Student: The target is a bacterial UPF0033 domain-containing protein.

Target sequence: METLDLRGLLCPLTWARTKYALSRLKPGADLLVLVDHRPAVPDIRRNAEETGNEVVSSRETDPGVWEMVLRKG

Starting nanobody: QVQLVESGGGLAQAGGSLRLSCAASGRTIDDFLNAWFRQPPGKEREFVAAGIDGGDELYYADSVKGRFTISRDNAKNTVYLQMNSLKPEDTAVYYCAAYDLATTSPKSSKEYWGQGTQVTVSS

Backbone model:
Amino acid sequence: METLDLRGLLCPLTWARTKYALSRLKPGADLLVLVDHRPAVPDIRRNAEETGNEVVSSRETDPGVWEMVLRKG
Amino acid sequence: QVQLVESGGGLAQAGGSLRLSCAASGRTIDDFLNAWFRQPPGKEREFVAAGIDGGDELYYADSVKGRFTISRDNAKNTVYLQMNSLKPEDTAVYYCAAYDLATTSPKSSKEYWGQGTQVTVSS
Repeated sequence: METLDLRGLLCPLTWARTKYALSRLKPGADLLVLVDHRPAVPDIRRNAEETGNEVVSSRETDPGVWEMVLRKG
Repeated sequence: QVQLVESGGGLAQAGGSLRLSCAASGRTIDDFLNAWFRQPPGKEREFVAAGIDGGDELYYADSVKGRFTISRDNAKNTVYLQMNSLKPEDTAVYYCAAYDLATTSPKSSKEYWGQGTQVTVSS
């Protein structure tokens, strides 16, 4: 599972980097994304689902830090 | 290692145009997500525009859509921001940024910033 650390990055750049990383993965592969910008979580979820990917999990692992697992569709 | 140098800022009238340049040295601009940010007087730095995937994917802040265009010239290793229909609220220090797409660091993305160029738009 590949990891993409986007802490310090704001919308829409969080999705821009996530989309780029997903585009380079094979269908069924998972991507772990780290963000610390709260609006990035729903933004990535919405955009991932709209582009045919799955949000496998999303959790706040530390205050103000979220881990998202995405699956390439 | 990459260095970024902005140029093209200055004074413009409302309704006018300016083109900012961000010349990169050390590495090709295609290795990065290339972005423009601005910091208006007394405000936080805010996103303006970005290009990724060789310029095939472009992103703009709502406040600049239809007026500003990000582009690139790979032969000059330079990223541009064409600013049309300028408004006084576009007054800010404009920064170019580059975010490394090929990082192997698990805990940080490498990012590079220019020193900024002042844009002032008078009414």

Tutor: All the structures and outcomes here are computed predictions, untested by experiment.

Student: The first trial is Asp56Gly/Lys110Phe, numbering sequentially along each chain. Neither binder residue, in CDR2 and CDR3 respectively, has a steady target contact. Does the pair reduce the binder's hold?

Tutor: Yes, the predicted hold is reduced, so the starting design stays. No reliable bound arrangement emerges, leaving no contacts to explain why.

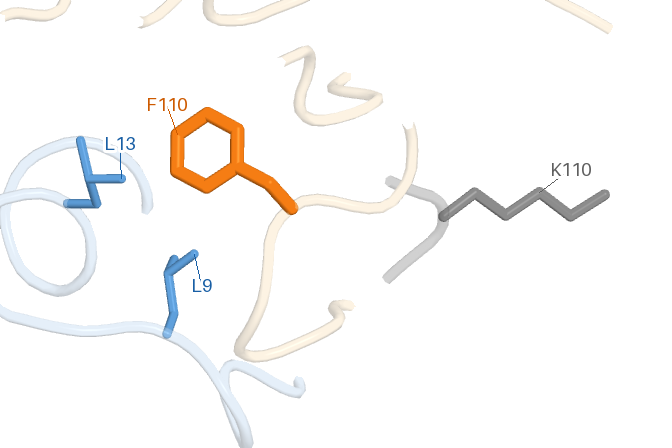
Lys110Phe overlaid on the earlier pose, with the old side chain gray, the new one orange and target Leu9 and Leu13 blue. Here and below, any dashes link polar atoms that lie close in one sampled model; the discussion ignores those that don't recur across predictions.

Student: In CDR3, Ser108 lacks a steady contact too. Is Ser108Gly/Lys110Phe likely to make the binder stickier?

Tutor: Yes, it is predicted to be stickier and becomes the best design so far. The binder shifts: Phe110 rests against target Leu9 and Leu13, and Gly108 skims the stretch from Asp5 to Leu9, though some packing elsewhere on Leu13 and Arg17 is lost. Phe110 also appears in the first trial, so its company matters. Glycine may let the loop approach closely enough for the ring to reach the leucines.

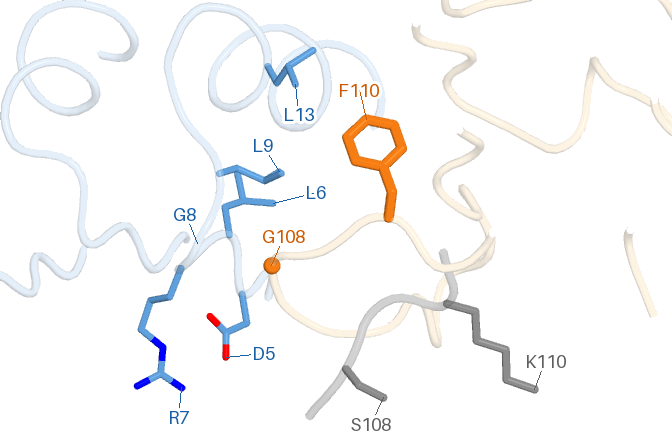
Ser108Gly/Lys110Phe near target Asp5 through Leu9 and Leu13, with the old binder overlaid on the new pose.

Student: Gly108Gln/Phe110Trp enlarges both the skimming glycine and the ring on those leucines. Is it going to bind worse?

Tutor: Yes, far worse in the prediction. The pose moves, with Gln108 against target Gly8 and Trp110 against Pro12 and Leu13. Some contacts form elsewhere, but binder Leu33 and Phe47 lose Leu13. The added bulk probably displaces the binder.

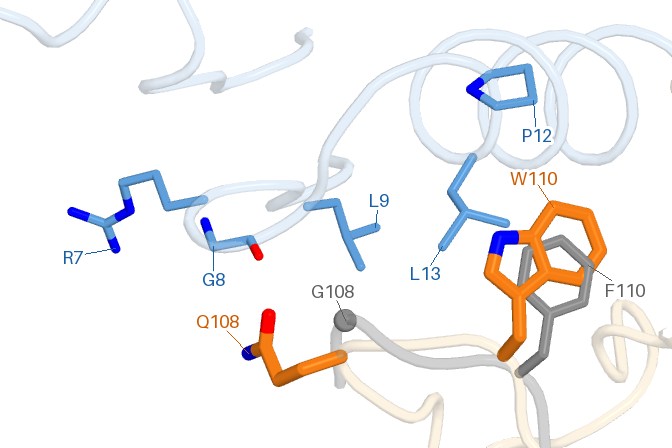
Gly108Gln/Phe110Trp near target Gly8, Pro12 and Leu13, with the old binder overlaid on the new pose.

Student: CDR3's Tyr99 now lies against target Leu9 and Arg17. Should Tyr99Gln be considered a gain-of-binding mutation?

Tutor: Yes, the predicted gain is large, and it is carried forward. Gln99 hydrogen-bonds to target Arg17, which also gains packing from binder Leu33 and a bond to the backbone of binder Thr103. Binder Thr104 pairs backbones with target Asp5. The slimmer, polar side chain seems to suit the arginine and let CDR3 settle along the target's strand.

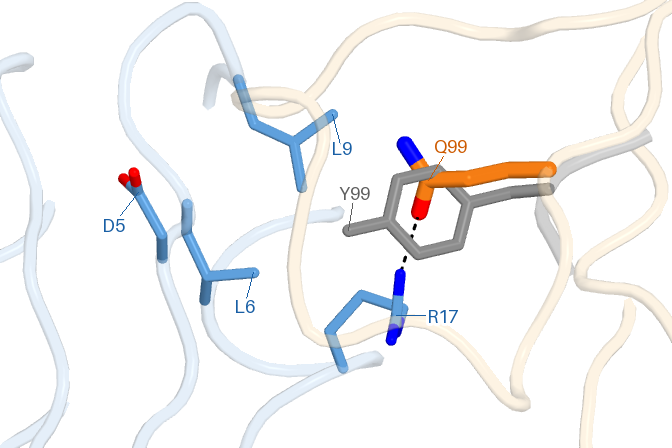
Tyr99Gln with target Asp5, Leu6, Leu9 and Arg17.

Student: In that design, Gly108 shares a backbone hydrogen bond with target Arg7, and Phe110 touches target Leu13. Predict the effect of Gly108Leu/Phe110Tyr on complex formation.

Tutor: It is predicted to be strongly disfavoured. Neither new residue keeps a steady contact. Leucine may not fit where glycine does, and tyrosine's hydroxyl may suit a greasy patch poorly, but their effects can't be separated.

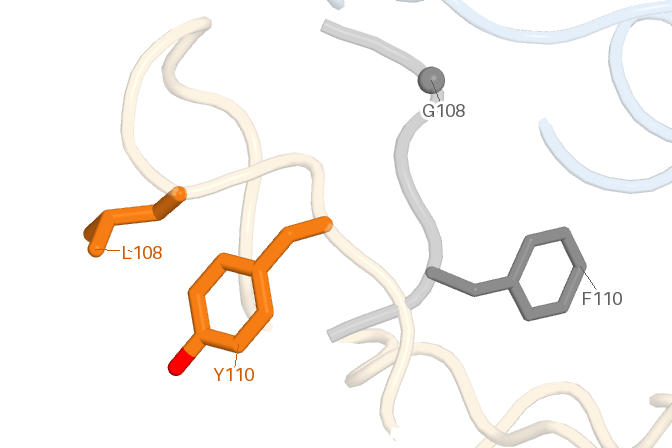
Gly108Leu/Phe110Tyr, with the old binder overlaid on the new pose and no target residue near enough to draw.

Student: CDR2's Ile52 sits against target Arg17 and Tyr20, while CDR3's Lys107 touches target Asp5, close to the like-charged Arg7. How does Ile52Trp/Lys107Tyr affect recognition?

Tutor: Predicted recognition suffers. Trp52 bonds to the backbone of target Ala16 and meets Lys19 and Tyr20, but Tyr107 only grazes the target. Binder Leu33 loses target Leu13, and binder Asp53 loses Tyr20. Accommodating the big indole may cost more than relieving the charge repulsion earns.

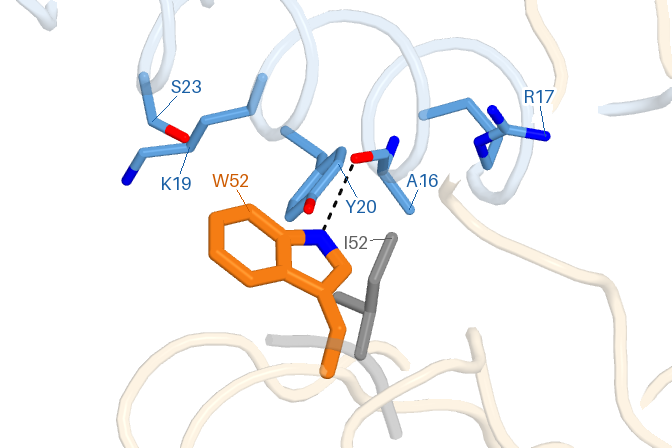
Ile52Trp with target Ala16, Arg17, Lys19 and Tyr20.

Student: Asp53 leans on target Tyr20, and Thr104 has its backbone bond to target Asp5. Does Asp53Thr/Thr104Val loosen the hold?

Tutor: Yes, the modelled hold is much weaker. Val104 keeps the backbone bond, but Thr53 has no lasting contact, and binder Ile52 loses target Arg17. That points toward CDR2, although valine could contribute.

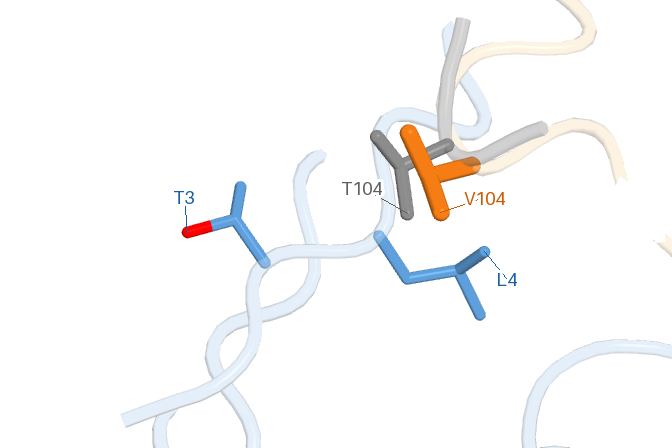
Thr104Val beside target Thr3 and Leu4.

Student: Ile52Tyr/Thr104Gln replaces the isoleucine on target Arg17 and Tyr20, plus that same threonine. Is the binder likely to be stickier?

Tutor: No, it is expected to be far less sticky. Gln104 retains the backbone bond, and Tyr52 both touches target Tyr20 and bonds to its backbone. However, binder Leu33, Asp53 and Leu101 lose target Leu13, Tyr20 and Arg17, respectively. Again, a ring at 52 appears to unsettle the surrounding packing.

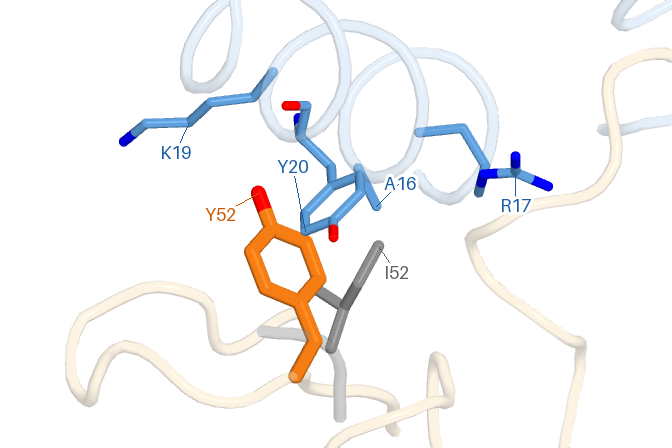
Ile52Tyr with target Ala16, Arg17, Lys19 and Tyr20.

Student: Gly108Ser/Phe110Tyr alters the residues bonded to target Arg7 and resting on target Leu13. Will it bind worse?

Tutor: Yes, predicted binding is far worse. Tyr110 still reaches Leu13, but Ser108 loses the backbone bond and merely brushes target Gly8. Even a small side chain may be too much at 108, though the tyrosine could share the blame.

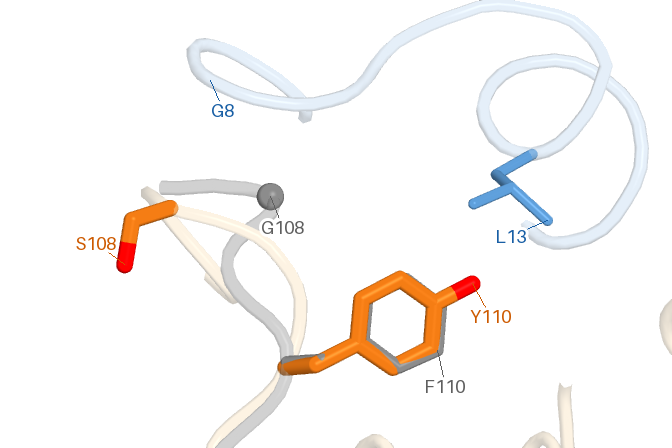
Gly108Ser/Phe110Tyr near target Gly8 and Leu13, with the old binder overlaid on the new pose.

Student: CDR2's Tyr59 covers target Pro12, Trp15 and Ala16. Does Tyr59Gly count as a gain of binding?

Tutor: No, it brings a large predicted loss. Gly59 scarcely reaches Pro12, and although binder Ile52 picks up target Ala16, binder Asp53 loses Tyr20. This lone mutation suggests that the ring supplies important packing at the start of the target's helix.

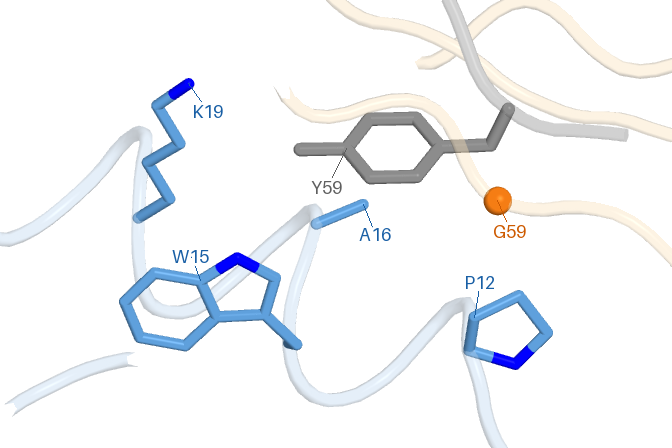
Tyr59Gly with target Pro12, Trp15, Ala16 and Lys19.

Student: Ile52 contacts target Arg17 and Tyr20, while CDR3's Asp100 only grazes that arginine. What does Ile52Asn/Asp100Glu do to complex formation?

Tutor: Formation is predicted to be heavily disfavoured. Glu100 bonds to Arg17 through its backbone, but Asn52 has no steady contact, and binder Leu33 loses target Leu13. A polar amide probably cannot replace isoleucine's hydrophobic packing, though the pair leaves that uncertain.

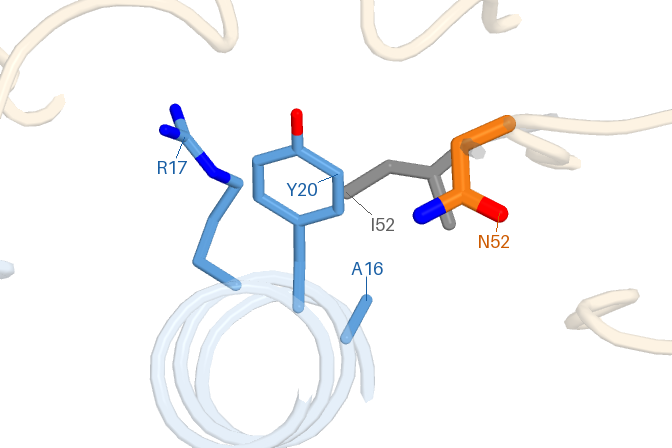
Ile52Asn with target Ala16, Arg17 and Tyr20.

Student: Ala50 in CDR2 only just reaches target Leu13. Help me understand the effect of Ala50Val on recognition.

Tutor: Computed recognition suffers badly. Val50 does press against Leu13, and binder Tyr59 gains a hydrogen bond to target Trp15, but binder Leu33 and Ile52 lose Leu13 and Arg17, respectively. The branched side chain seems to crowd a space that is already well filled.

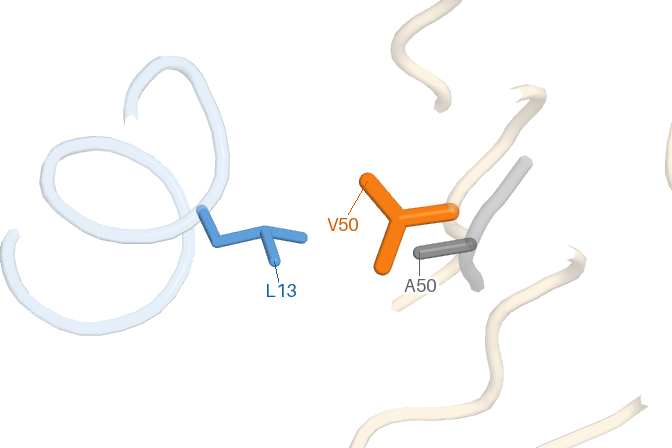
Ala50Val beside target Leu13.

Student: Asp53Tyr/Tyr59Arg changes the residue on target Tyr20 and the ring over target Pro12, Trp15 and Ala16. Is it going to bind worse?

Tutor: Yes, much worse, as modelled. Tyr53 finds no stable contact. Arg59 bonds to the backbone of Pro12 and touches both it and target Leu13, but leaves Trp15 and Ala16. A flexible, charged chain looks a poor substitute for the ring, and the loss at 53 may add to that.

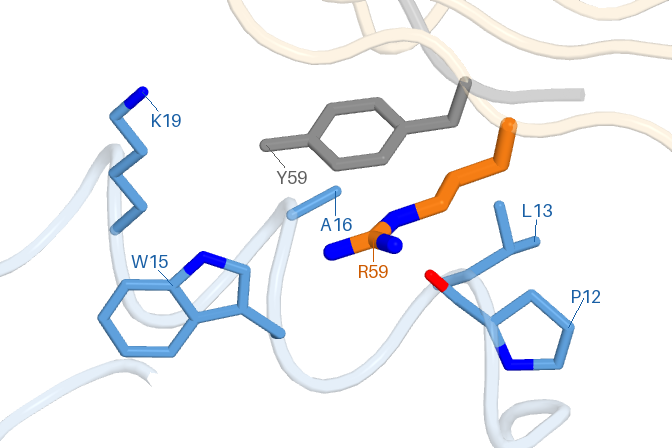
Tyr59Arg with target Pro12, Leu13, Trp15 and Ala16.

Student: Tyr59Lys/Asp100Asn replaces that ring and the aspartate grazing target Arg17. Is it likely to be stickier?

Tutor: No, it is predicted to be far less sticky. The pose is too uncertain to read contacts from, though the result fits a preference for tyrosine at 59.

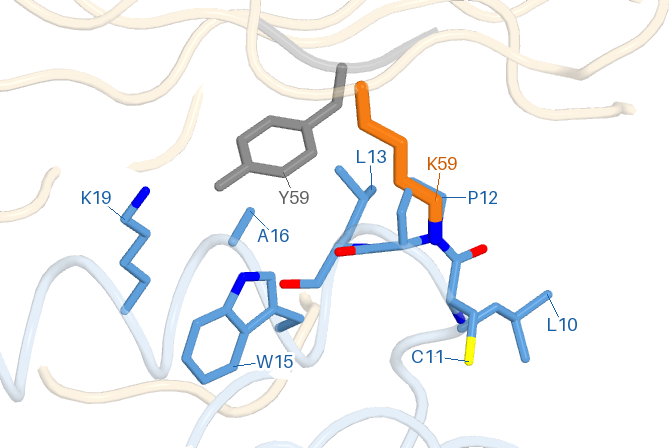
Tyr59Lys overlaid on the earlier pose, near target Pro12, Trp15 and Ala16.

Student: Thr103 bonds through its backbone to target Arg17, and Lys107 lies on target Asp5, near the positive Arg7. Should Thr103Arg/Lys107Gly be considered a gain of binding?

Tutor: Yes, it gains predicted binding and becomes the best design so far. Arg103 keeps the bond to Arg17, while Gly107's backbone bonds to Arg17 and to the backbone of Asp5. Binder Gly108 switches its backbone bond from Arg7 to Asp5, and binder Thr104 meets target Leu4. Removing lysine plausibly eases repulsion and lets the loop lie closer, but neither mutation is tried alone.

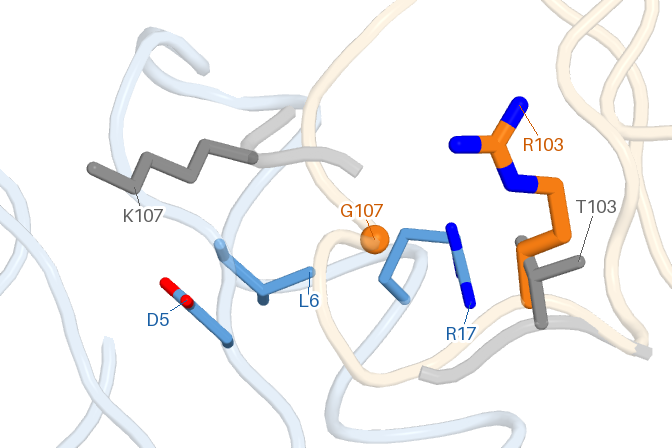
Thr103Arg/Lys107Gly near target Asp5, Leu6 and Arg17, with the old binder overlaid on the new pose.

Student: Gln99 touches and hydrogen-bonds to target Arg17, and Gly108 now pairs with target Asp5. Predict the effect of Gln99His/Gly108Thr on complex formation.

Tutor: It is predicted to be strongly disfavoured. His99 still bonds to Arg17, but Thr108 loses steady contact, binder Gly107 loses its backbone bonds, and binder Thr104 leaves target Leu4. A side chain at 108 probably disrupts the loop's close fit, although histidine may also matter.

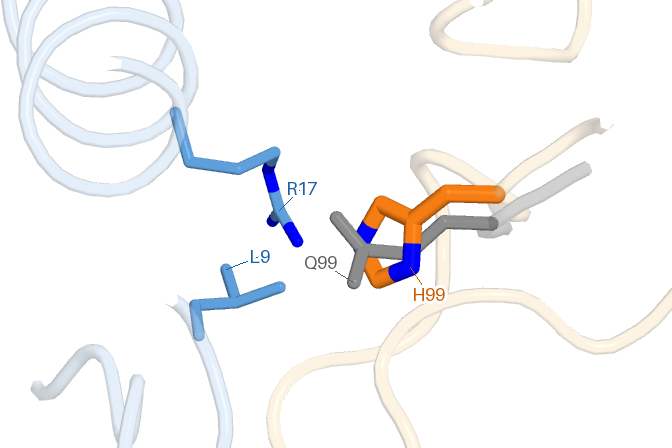
Gln99His with target Leu9 and Arg17.

Student: CDR2's Glu57 lies against target Lys19 and forms a salt bridge with it. What does Glu57Tyr do to recognition?

Tutor: Predicted recognition suffers greatly. Tyr57 touches target Lys19 and Tyr20, but the salt bridge is gone, and binder Ile52 and Asp53 lose target Arg17 and Tyr20, respectively. The ring apparently cannot make up for the charge pairing and disturbed neighbours.

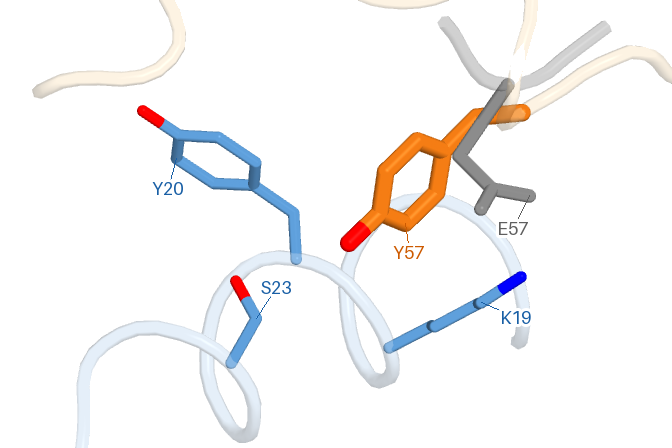
Glu57Tyr with target Lys19, Tyr20 and Ser23.

Student: Which design is best overall?

Tutor: The one carrying Tyr99Gln/Thr103Arg/Lys107Gly/Ser108Gly/Lys110Phe, all in CDR3. It is predicted to bind far better than the start, with a confidently modelled interface.

Final sequence: QVQLVESGGGLAQAGGSLRLSCAASGRTIDDFLNAWFRQPPGKEREFVAAGIDGGDELYYADSVKGRFTISRDNAKNTVYLQMNSLKPEDTAVYYCAAQDLARTSPGGSFEYWGQGTQVTVSS

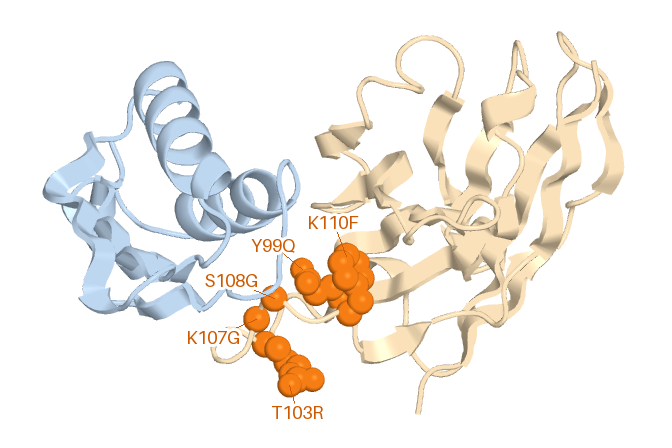
The final complex, with the target pale blue, the binder pale orange and the mutated side chains as orange spheres.

Student: What does this target want from a binder?

Tutor: The predictions favour a CDR3 whose backbone lies against target Asp5, bonding through positions 104, 107 and 108, with glycine at the latter two. They favour glutamine at 99 for target Arg17, supported by Leu101 and the backbones of 103 and 107. Target Leu13 takes hydrophobic cover from binder Leu33, Phe47 and Phe110.

Along the target's helix, they favour the original CDR2: small Ala50, hydrophobic Ile52 against target Arg17 and Tyr20, Asp53 beside that tyrosine, acidic Glu57 for target Lys19, and aromatic Tyr59 over target Pro12, Trp15 and Ala16.

Single mutations argue against adding bulk at 50, replacing the acid at 57 or removing the ring at 59. Paired mutations argue, less directly, against side chains at 108, lysine at 107, and aromatic or polar replacements at 52. A new contact is not enough in itself, since it often comes at the cost of the packing around it.